Substitutions in a minibinder against a DUF2577 domain-containing protein

The surface this binder covers is built mostly from strands and the loops beside them, with a little helix, and it mixes nonpolar, polar and acidic side chains. It belongs to a DUF2577 domain-containing protein from Lysinibacillus, and the sequence used here may be a single domain of that protein.

Target sequence: MDPITELALIIKGGQDGTNASTSKSMTTGKVILPPPVALIQLNDTIDLDNEQLIFTETVVTKGLINGDEVILIPTADEQQYFVIDKAVKFDVT

Starting minibinder, 88 residues: SNPLAELITHMIEKLIFLGVKADSKFYEFFAKKVKEGYSVKDILNKFSLKELIKVGKTIIKIIEKKFGDKPIFKNSVRRLRKLIKEAQ

Predicted starting complex, target first:
Amino acid sequence: MDPITELALIIKGGQDGTNASTSKSMTTGKVILPPPVALIQLNDTIDLDNEQLIFTETVVTKGLINGDEVILIPTADEQQYFVIDKAVKFDVT
Amino acid sequence: SNPLAELITHMIEKLIFLGVKADSKFYEFFAKKVKEGYSVKDILNKFSLKELIKVGKTIIKIIEKKFGDKPIFKNSVRRLRKLIKEAQ
């Protein structure tokens, strides 16, 4: 078995573990409407409304406005998303 | 800071991103202005509440005709209808 094939099986094996289907990646979203009447853009085709969103008290206390980027983590069943905090990127030149 | 203007801006920008054409003077005006480098948000910030409601209703009609009940606009249309109802 060549090394490239062996590496592919390792990657596939990790995806095929019991946690692969419940292993969720953090992603970002863009705030369109802040809570309580919330709408967050997940990607070019998906908007999440307040029934699909669970906000941390931290993020509510800080306050969100249109255009803010936020960190999202889906629930295990992917029916809801936790809004963890604002995301800030610094461009250093 | 105007939720109605912010949501309408989002929906117009999404329609333009998707390349939608519509028989609507309002929508085609915004599509033209975006090509010219103008901001939809800045334009809508100058609209009265009554004008925003009219634009919002027009955008819903365009989406219903082009997409029906497809999920791509479901949440935003539901939210826009609610904001329009609350504003009247």

Every structure here is predicted, and every binding outcome is inferred from those predictions, with nothing measured. Each round makes one or two substitutions in the reference, meaning the best design so far, and compares the variant with it. Substitutions are always in the binder.

Round 1 makes Glu6→Asp in helix 1. The starting design cannot be placed reliably on the target, so the contacts of Glu6 are unknown. What happens to predicted binding is that it goes up, and this variant becomes the reference. Asp6 rests against target Asn66. The charge is unchanged, so the shorter side chain may simply fit better there.

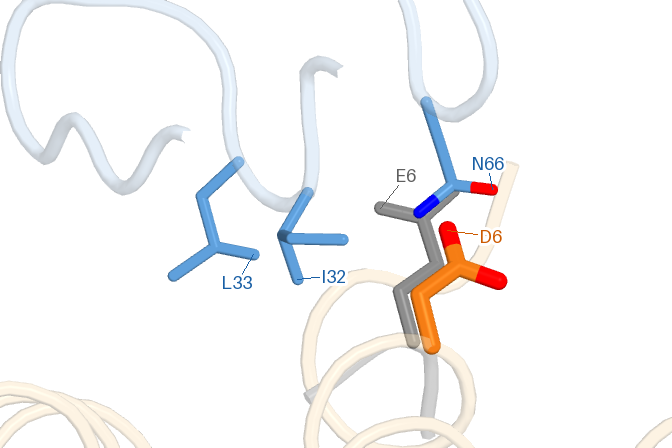
Glu6→Asp, with the old side chain in gray, the new one in orange, and target Ile32, Leu33 and Asn66 in blue. Only one of the repeated predictions is pictured each time, with dashes for its possible hydrogen bonds; some don't hold up in repeat predictions, and the text doesn't count them.

Round 2 makes His10→Phe, a turn further along helix 1. His10 lies against target Ile32, Gln41 and Asp47 and hydrogen-bonds to Asp47. The predicted binding outcome, relative to the reference, is a large loss. The variant has no dependable placement on the target. Phenylalanine keeps a flat ring but lacks the ring nitrogens, which suggests that the hydrogen bond matters.

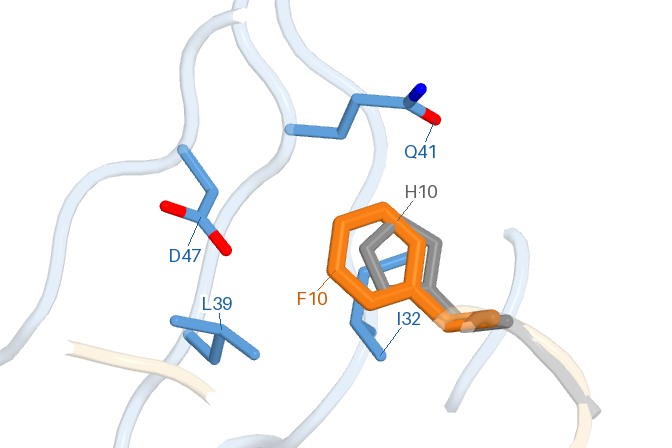
His10→Phe beside target Ile32, Leu39, Gln41 and Asp47.

Round 3 combines His10→Tyr with Ile72→Pro. His10 is the hydrogen-bond partner of target Asp47, while Ile72, in a binder loop, leans on target Thr45. The variant's predicted affinity decreases. Its position is too uncertain to read contacts from. Tyrosine puts its polar group further out than histidine does and proline constrains the backbone, so either could contribute.

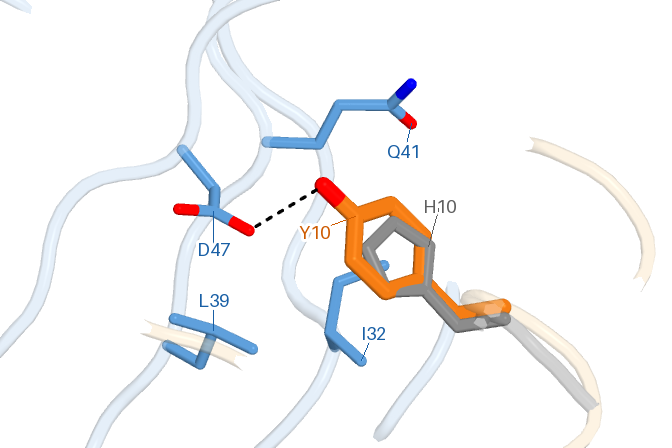
His10→Tyr with target Ile32, Leu39, Gln41 and Asp47.

Round 4 makes Ser76→Ile and Leu83→Gln in helix 5. Ser76 only grazes target Leu39 and Asp47, and Leu83 just reaches target Leu33. With this pair, modelled binding goes down, and no clear bound arrangement emerges. A branched side chain may crowd position 76, or a polar amide may suit Leu33 poorly, but the round cannot separate these possibilities.

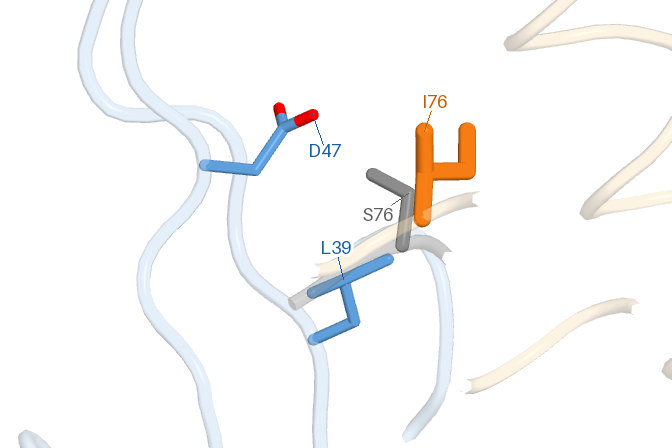
Ser76→Ile near target Leu39 and Asp47.

Round 5 makes Arg79→Asp in helix 5. Arg79 lies along target Leu33 and Val37, hydrogen-bonds to the backbone of Ala38 and forms a salt bridge with Asp49. Against the reference, the computed outcome is a large loss of binding. The model cannot settle on a complex. A plausible cause is that aspartate brings a negative charge close to both a nonpolar patch and the acidic Asp49.

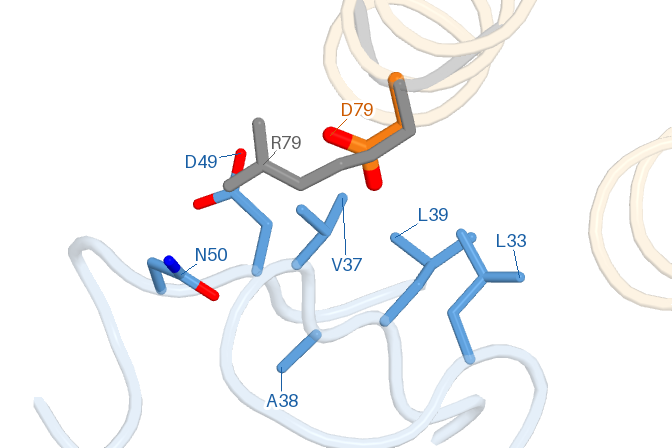
Arg79→Asp, overlaid on the reference pose, with target Leu33, Val37, Ala38 and Asp49.

Round 6 pairs Asn75→Lys with Arg78→Asn, also in helix 5. Asn75 hydrogen-bonds to target Gln52 and the backbone of Asp47 and touches Asp49, while Arg78 forms a salt bridge with Asp49. The variant's expected affinity decreases sharply, and its contacts cannot be assigned. Lysine is probably too long to reproduce the hydrogen bonds, and asparagine has no charge for the salt bridge. The share of each in the loss is unknown.

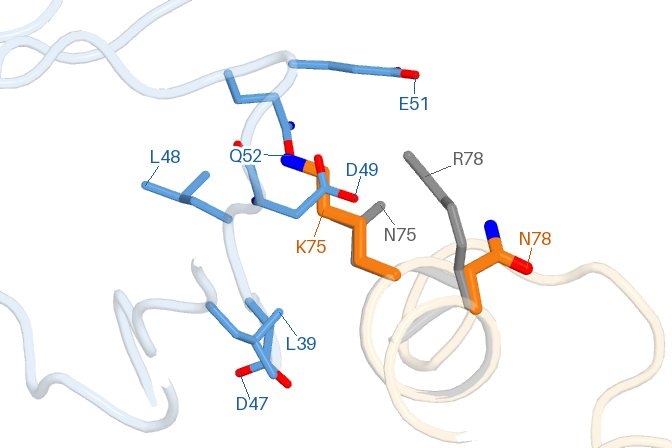
Asn75→Lys and Arg78→Asn, overlaid on the reference pose, with target Asp47, Asp49 and Gln52.

Round 7 makes His10→Trp, replacing the ring that sits against target Ile32, Gln41 and Asp47. What happens to predicted binding is that it goes far down, with no trustworthy pose. Tryptophan can donate a hydrogen bond, but from a much bulkier ring. Taken with the phenylalanine and tyrosine variants, this suggests that the site prefers a compact ring with a well-placed donor.

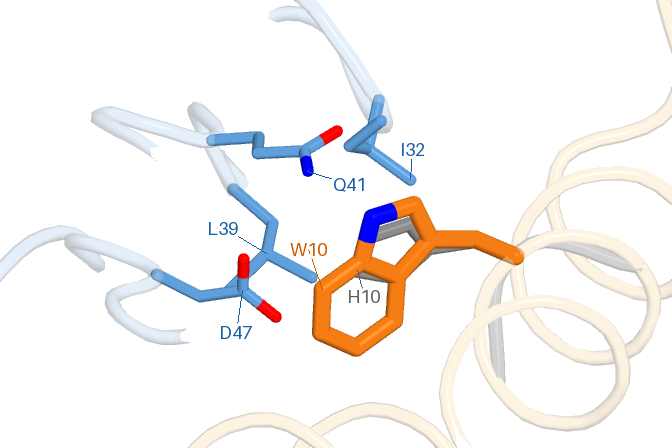
His10→Trp, overlaid on the reference pose, with target Ile32, Gln41 and Asp47.

Round 8 makes Ile72→Pro alone, at the loop residue that meets target Thr45. The predicted binding outcome, compared with the reference, is a loss. Pro72 still contacts Thr45, so the contacts do not explain the result, though proline may strain the loop. This substitution could therefore account for at least part of the loss in round 3.

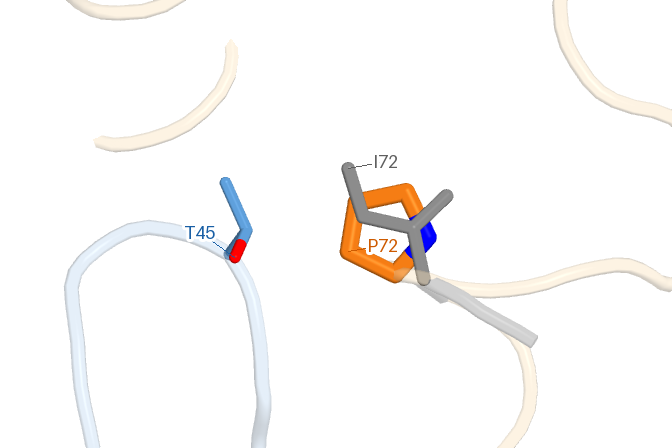
Ile72→Pro next to target Thr45.

Round 9 makes Arg79→Ile. The arginine touches target Leu33 and Val37 and has polar links to Ala38 and Asp49. The variant's predicted affinity increases, and it becomes the reference, carrying Asp6 and Ile79. Ile79 gives up the polar links and nestles against target Val37 and Leu39. Nonpolar packing appears to be worth more here than the salt bridge, so the trouble in round 5 more likely lies in adding aspartate than in removing arginine.

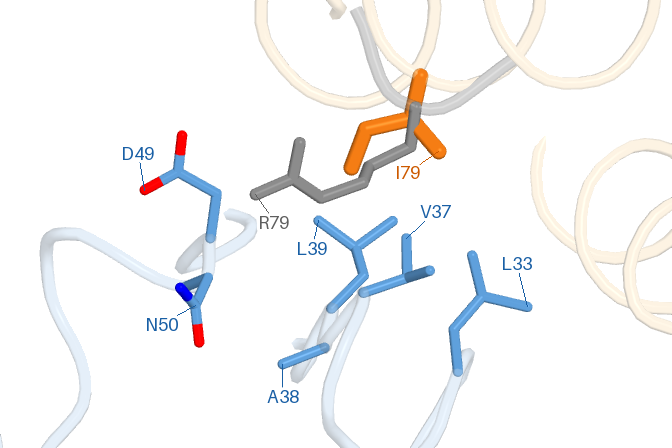
Arg79→Ile among target Leu33, Val37, Leu39 and Asp49.

Round 10 combines Ile72→Ser with Ile79→Trp. Ile72 rests on target Thr45, and Ile79 on target Val37 and Leu39. With these substitutions, computed binding goes down. Ser72 only brushes Thr45 and Asp47, and Trp79 keeps Val37 but loses Leu39. Serine may be too small and tryptophan awkwardly shaped, though neither is tested alone.

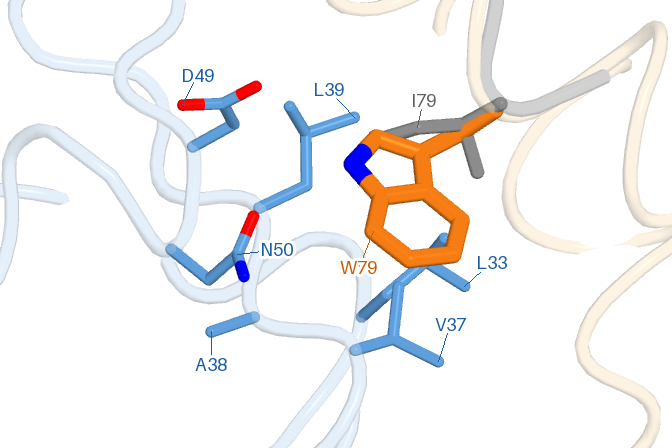
Ile79→Trp among target Leu33, Val37, Leu39 and Asp49.

Round 11 makes Lys14→Asp in helix 1, where Lys14 forms a salt bridge with target Asp47. Set against the reference, the predicted binding outcome is a large loss. Asp14 now sits close to Asp47, so attraction has probably become repulsion. Binder Ser76 gains a hydrogen bond to Asp47, which evidently does not compensate.

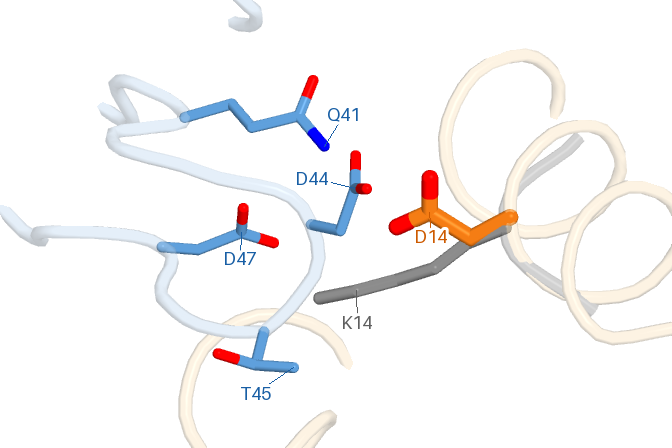
Lys14→Asp with target Gln41, Asp44, Thr45 and Asp47.

Round 12 makes Leu7→Ala in helix 1, where the leucine presses against target Leu33. The variant's modelled affinity decreases greatly, and the binder no longer has a well-defined position. Alanine's methyl group probably cannot reach Leu33. Burying two leucines against each other shields both from water, and that contact may help anchor the helix.

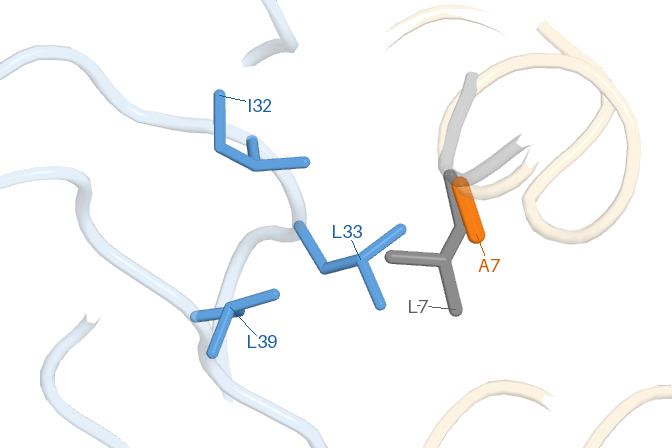
Leu7→Ala, overlaid on the reference pose, with target Ile32, Leu33 and Leu39.

Round 13 makes Lys14→Tyr, again at the salt bridge to target Asp47. What happens to expected binding is that it drops steeply, leaving no reliable complex to inspect. Since a neutral replacement and an acidic one both fare badly, the positive charge itself seems important, although tyrosine's bulk may add to the cost.

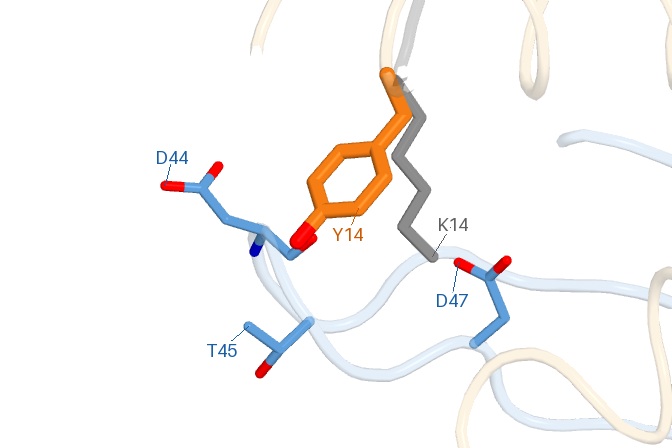
Lys14→Tyr, overlaid on the reference pose, with target Asp44, Thr45 and Asp47.

Round 14 makes Phe17→Lys in helix 1 and Leu83→Phe in helix 5. Phe17 lies against target Asp44, and Leu83 has only a glancing contact with target Leu33. The predicted binding outcome is a gain, and both substitutions join the reference. Lys17 stays against Asp44 and adds a salt bridge, while Phe83 covers target Leu33 and Val37. Each looks like a better chemical match, but this round cannot divide the credit.

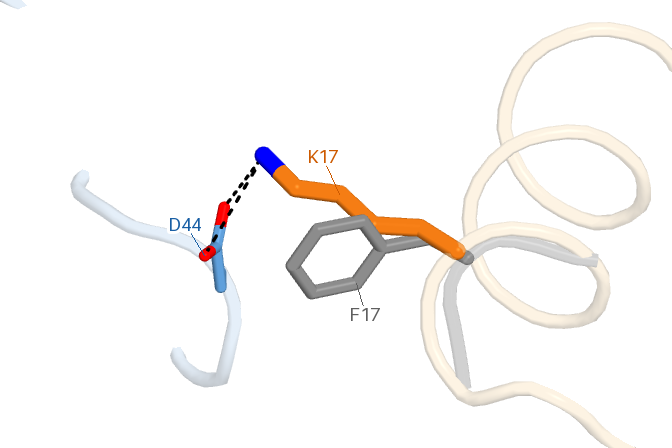
Phe17→Lys beside target Asp44.

Round 15 pairs Glu13→Gln in helix 1 with Ser76→Tyr in helix 5. Glu13 has no consistent partner on the target, and Ser76 lightly touches target Leu39 and Asp47. The variant's computed affinity decreases sharply, and its placement is uncertain. Tyrosine may be too large for position 76, which would agree with round 4, but both rounds include a second substitution.

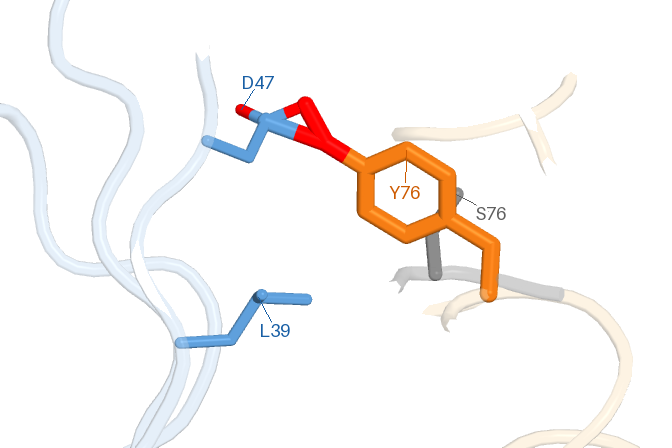
Ser76→Tyr near target Leu39 and Asp47.

Round 16 makes Arg78→Glu and Ile79→Leu. Arg78 pairs with target Asp49, and Ile79 contacts target Val37 and Leu39. With this combination, predicted binding goes down. Leu79 keeps the same partners, whereas Glu78 puts a negative charge near Asp49. The charge reversal is the likelier cause, though an effect of leucine's different shape cannot be excluded.

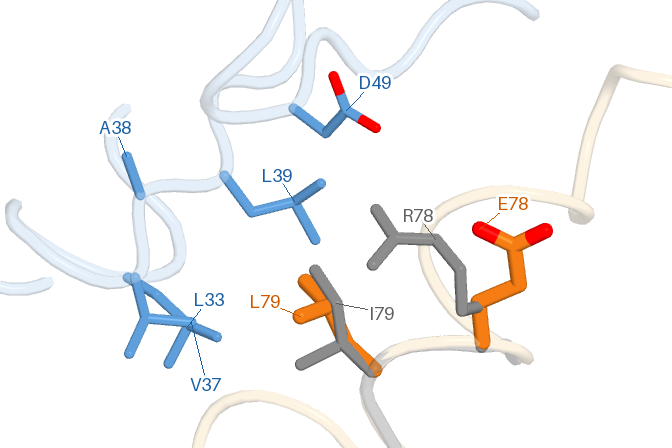
Arg78→Glu and Ile79→Leu with target Val37, Leu39 and Asp49.

Round 17 makes Phe83→Val, replacing the ring that covers target Leu33 and Val37. With the reference as the point of comparison, the modelled binding outcome is a loss. Val83 makes no lasting contact with the target, presumably because it is too short. This supports a contribution from Phe83, without settling how much Lys17 adds in round 14.

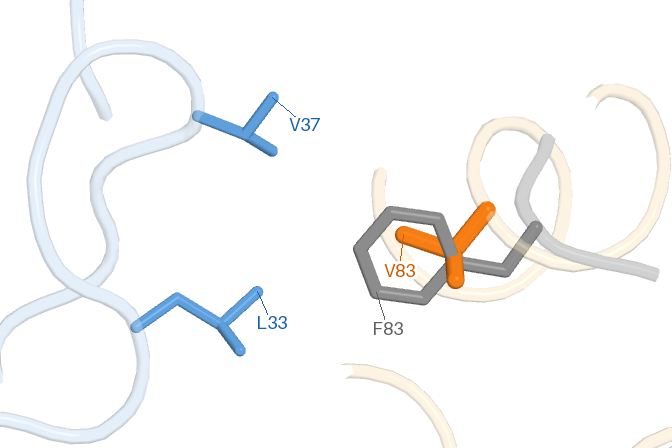
Phe83→Val beside target Leu33 and Val37.

The best design overall is the round 14 variant, which carries Glu6→Asp, Phe17→Lys, Arg79→Ile and Leu83→Phe. It is predicted to bind far better than the start, and its interface is modelled with confidence.

Final sequence: SNPLADLITHMIEKLIKLGVKADSKFYEFFAKKVKEGYSVKDILNKFSLKELIKVGKTIIKIIEKKFGDKPIFKNSVRILRKFIKEAQ

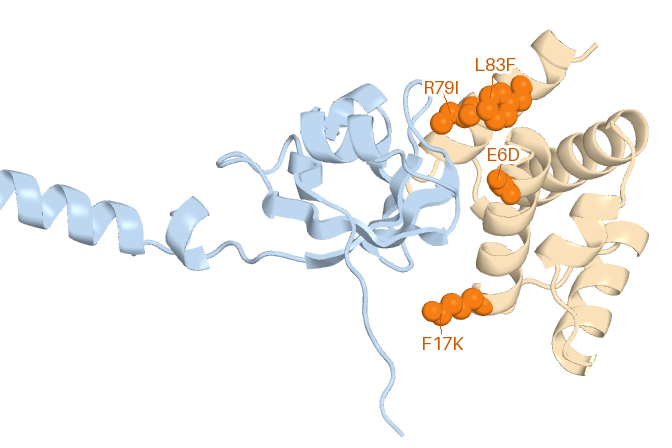
The whole final complex, with the target in pale blue, the binder in pale orange, and side chains that differ from the start as orange spheres.

The predictions favor a binder that answers the target's acidic residues with positive charges and hydrogen bonds. Binder Lys14 pairs with target Asp47, Lys17 with Asp44 and Arg78 with Asp49. The evidence is firmest for Lys14, the only one of these changed alone. Binder His10 offers Asp47 a hydrogen bond from a compact ring, and binder Asn75 bonds to the Asp47 backbone and to target Gln52. Target Asn66 meets Asp6, which is favored over glutamate, and takes a hydrogen bond from Lys41 in binder helix 3, a position left untested.

They also favor covering the target's nonpolar Leu33, Val37 and Leu39 with hydrophobic side chains of sufficient reach: leucine at binder position 7, isoleucine at 79 and phenylalanine at 83. At position 79, such packing outranks even an arginine with a salt bridge and a hydrogen bond. In the binder loop, Ile72 is the preferred partner for target Thr45.

What the predictions disfavor is an acidic residue at binder position 14 or 79, and probably at 78, along with tyrosine at 14, larger aromatic rings at 10, short side chains at 7 or 83, and proline at 72. Bulky residues at 76 and tryptophan at 79 also look worth avoiding, though that evidence comes only from paired substitutions.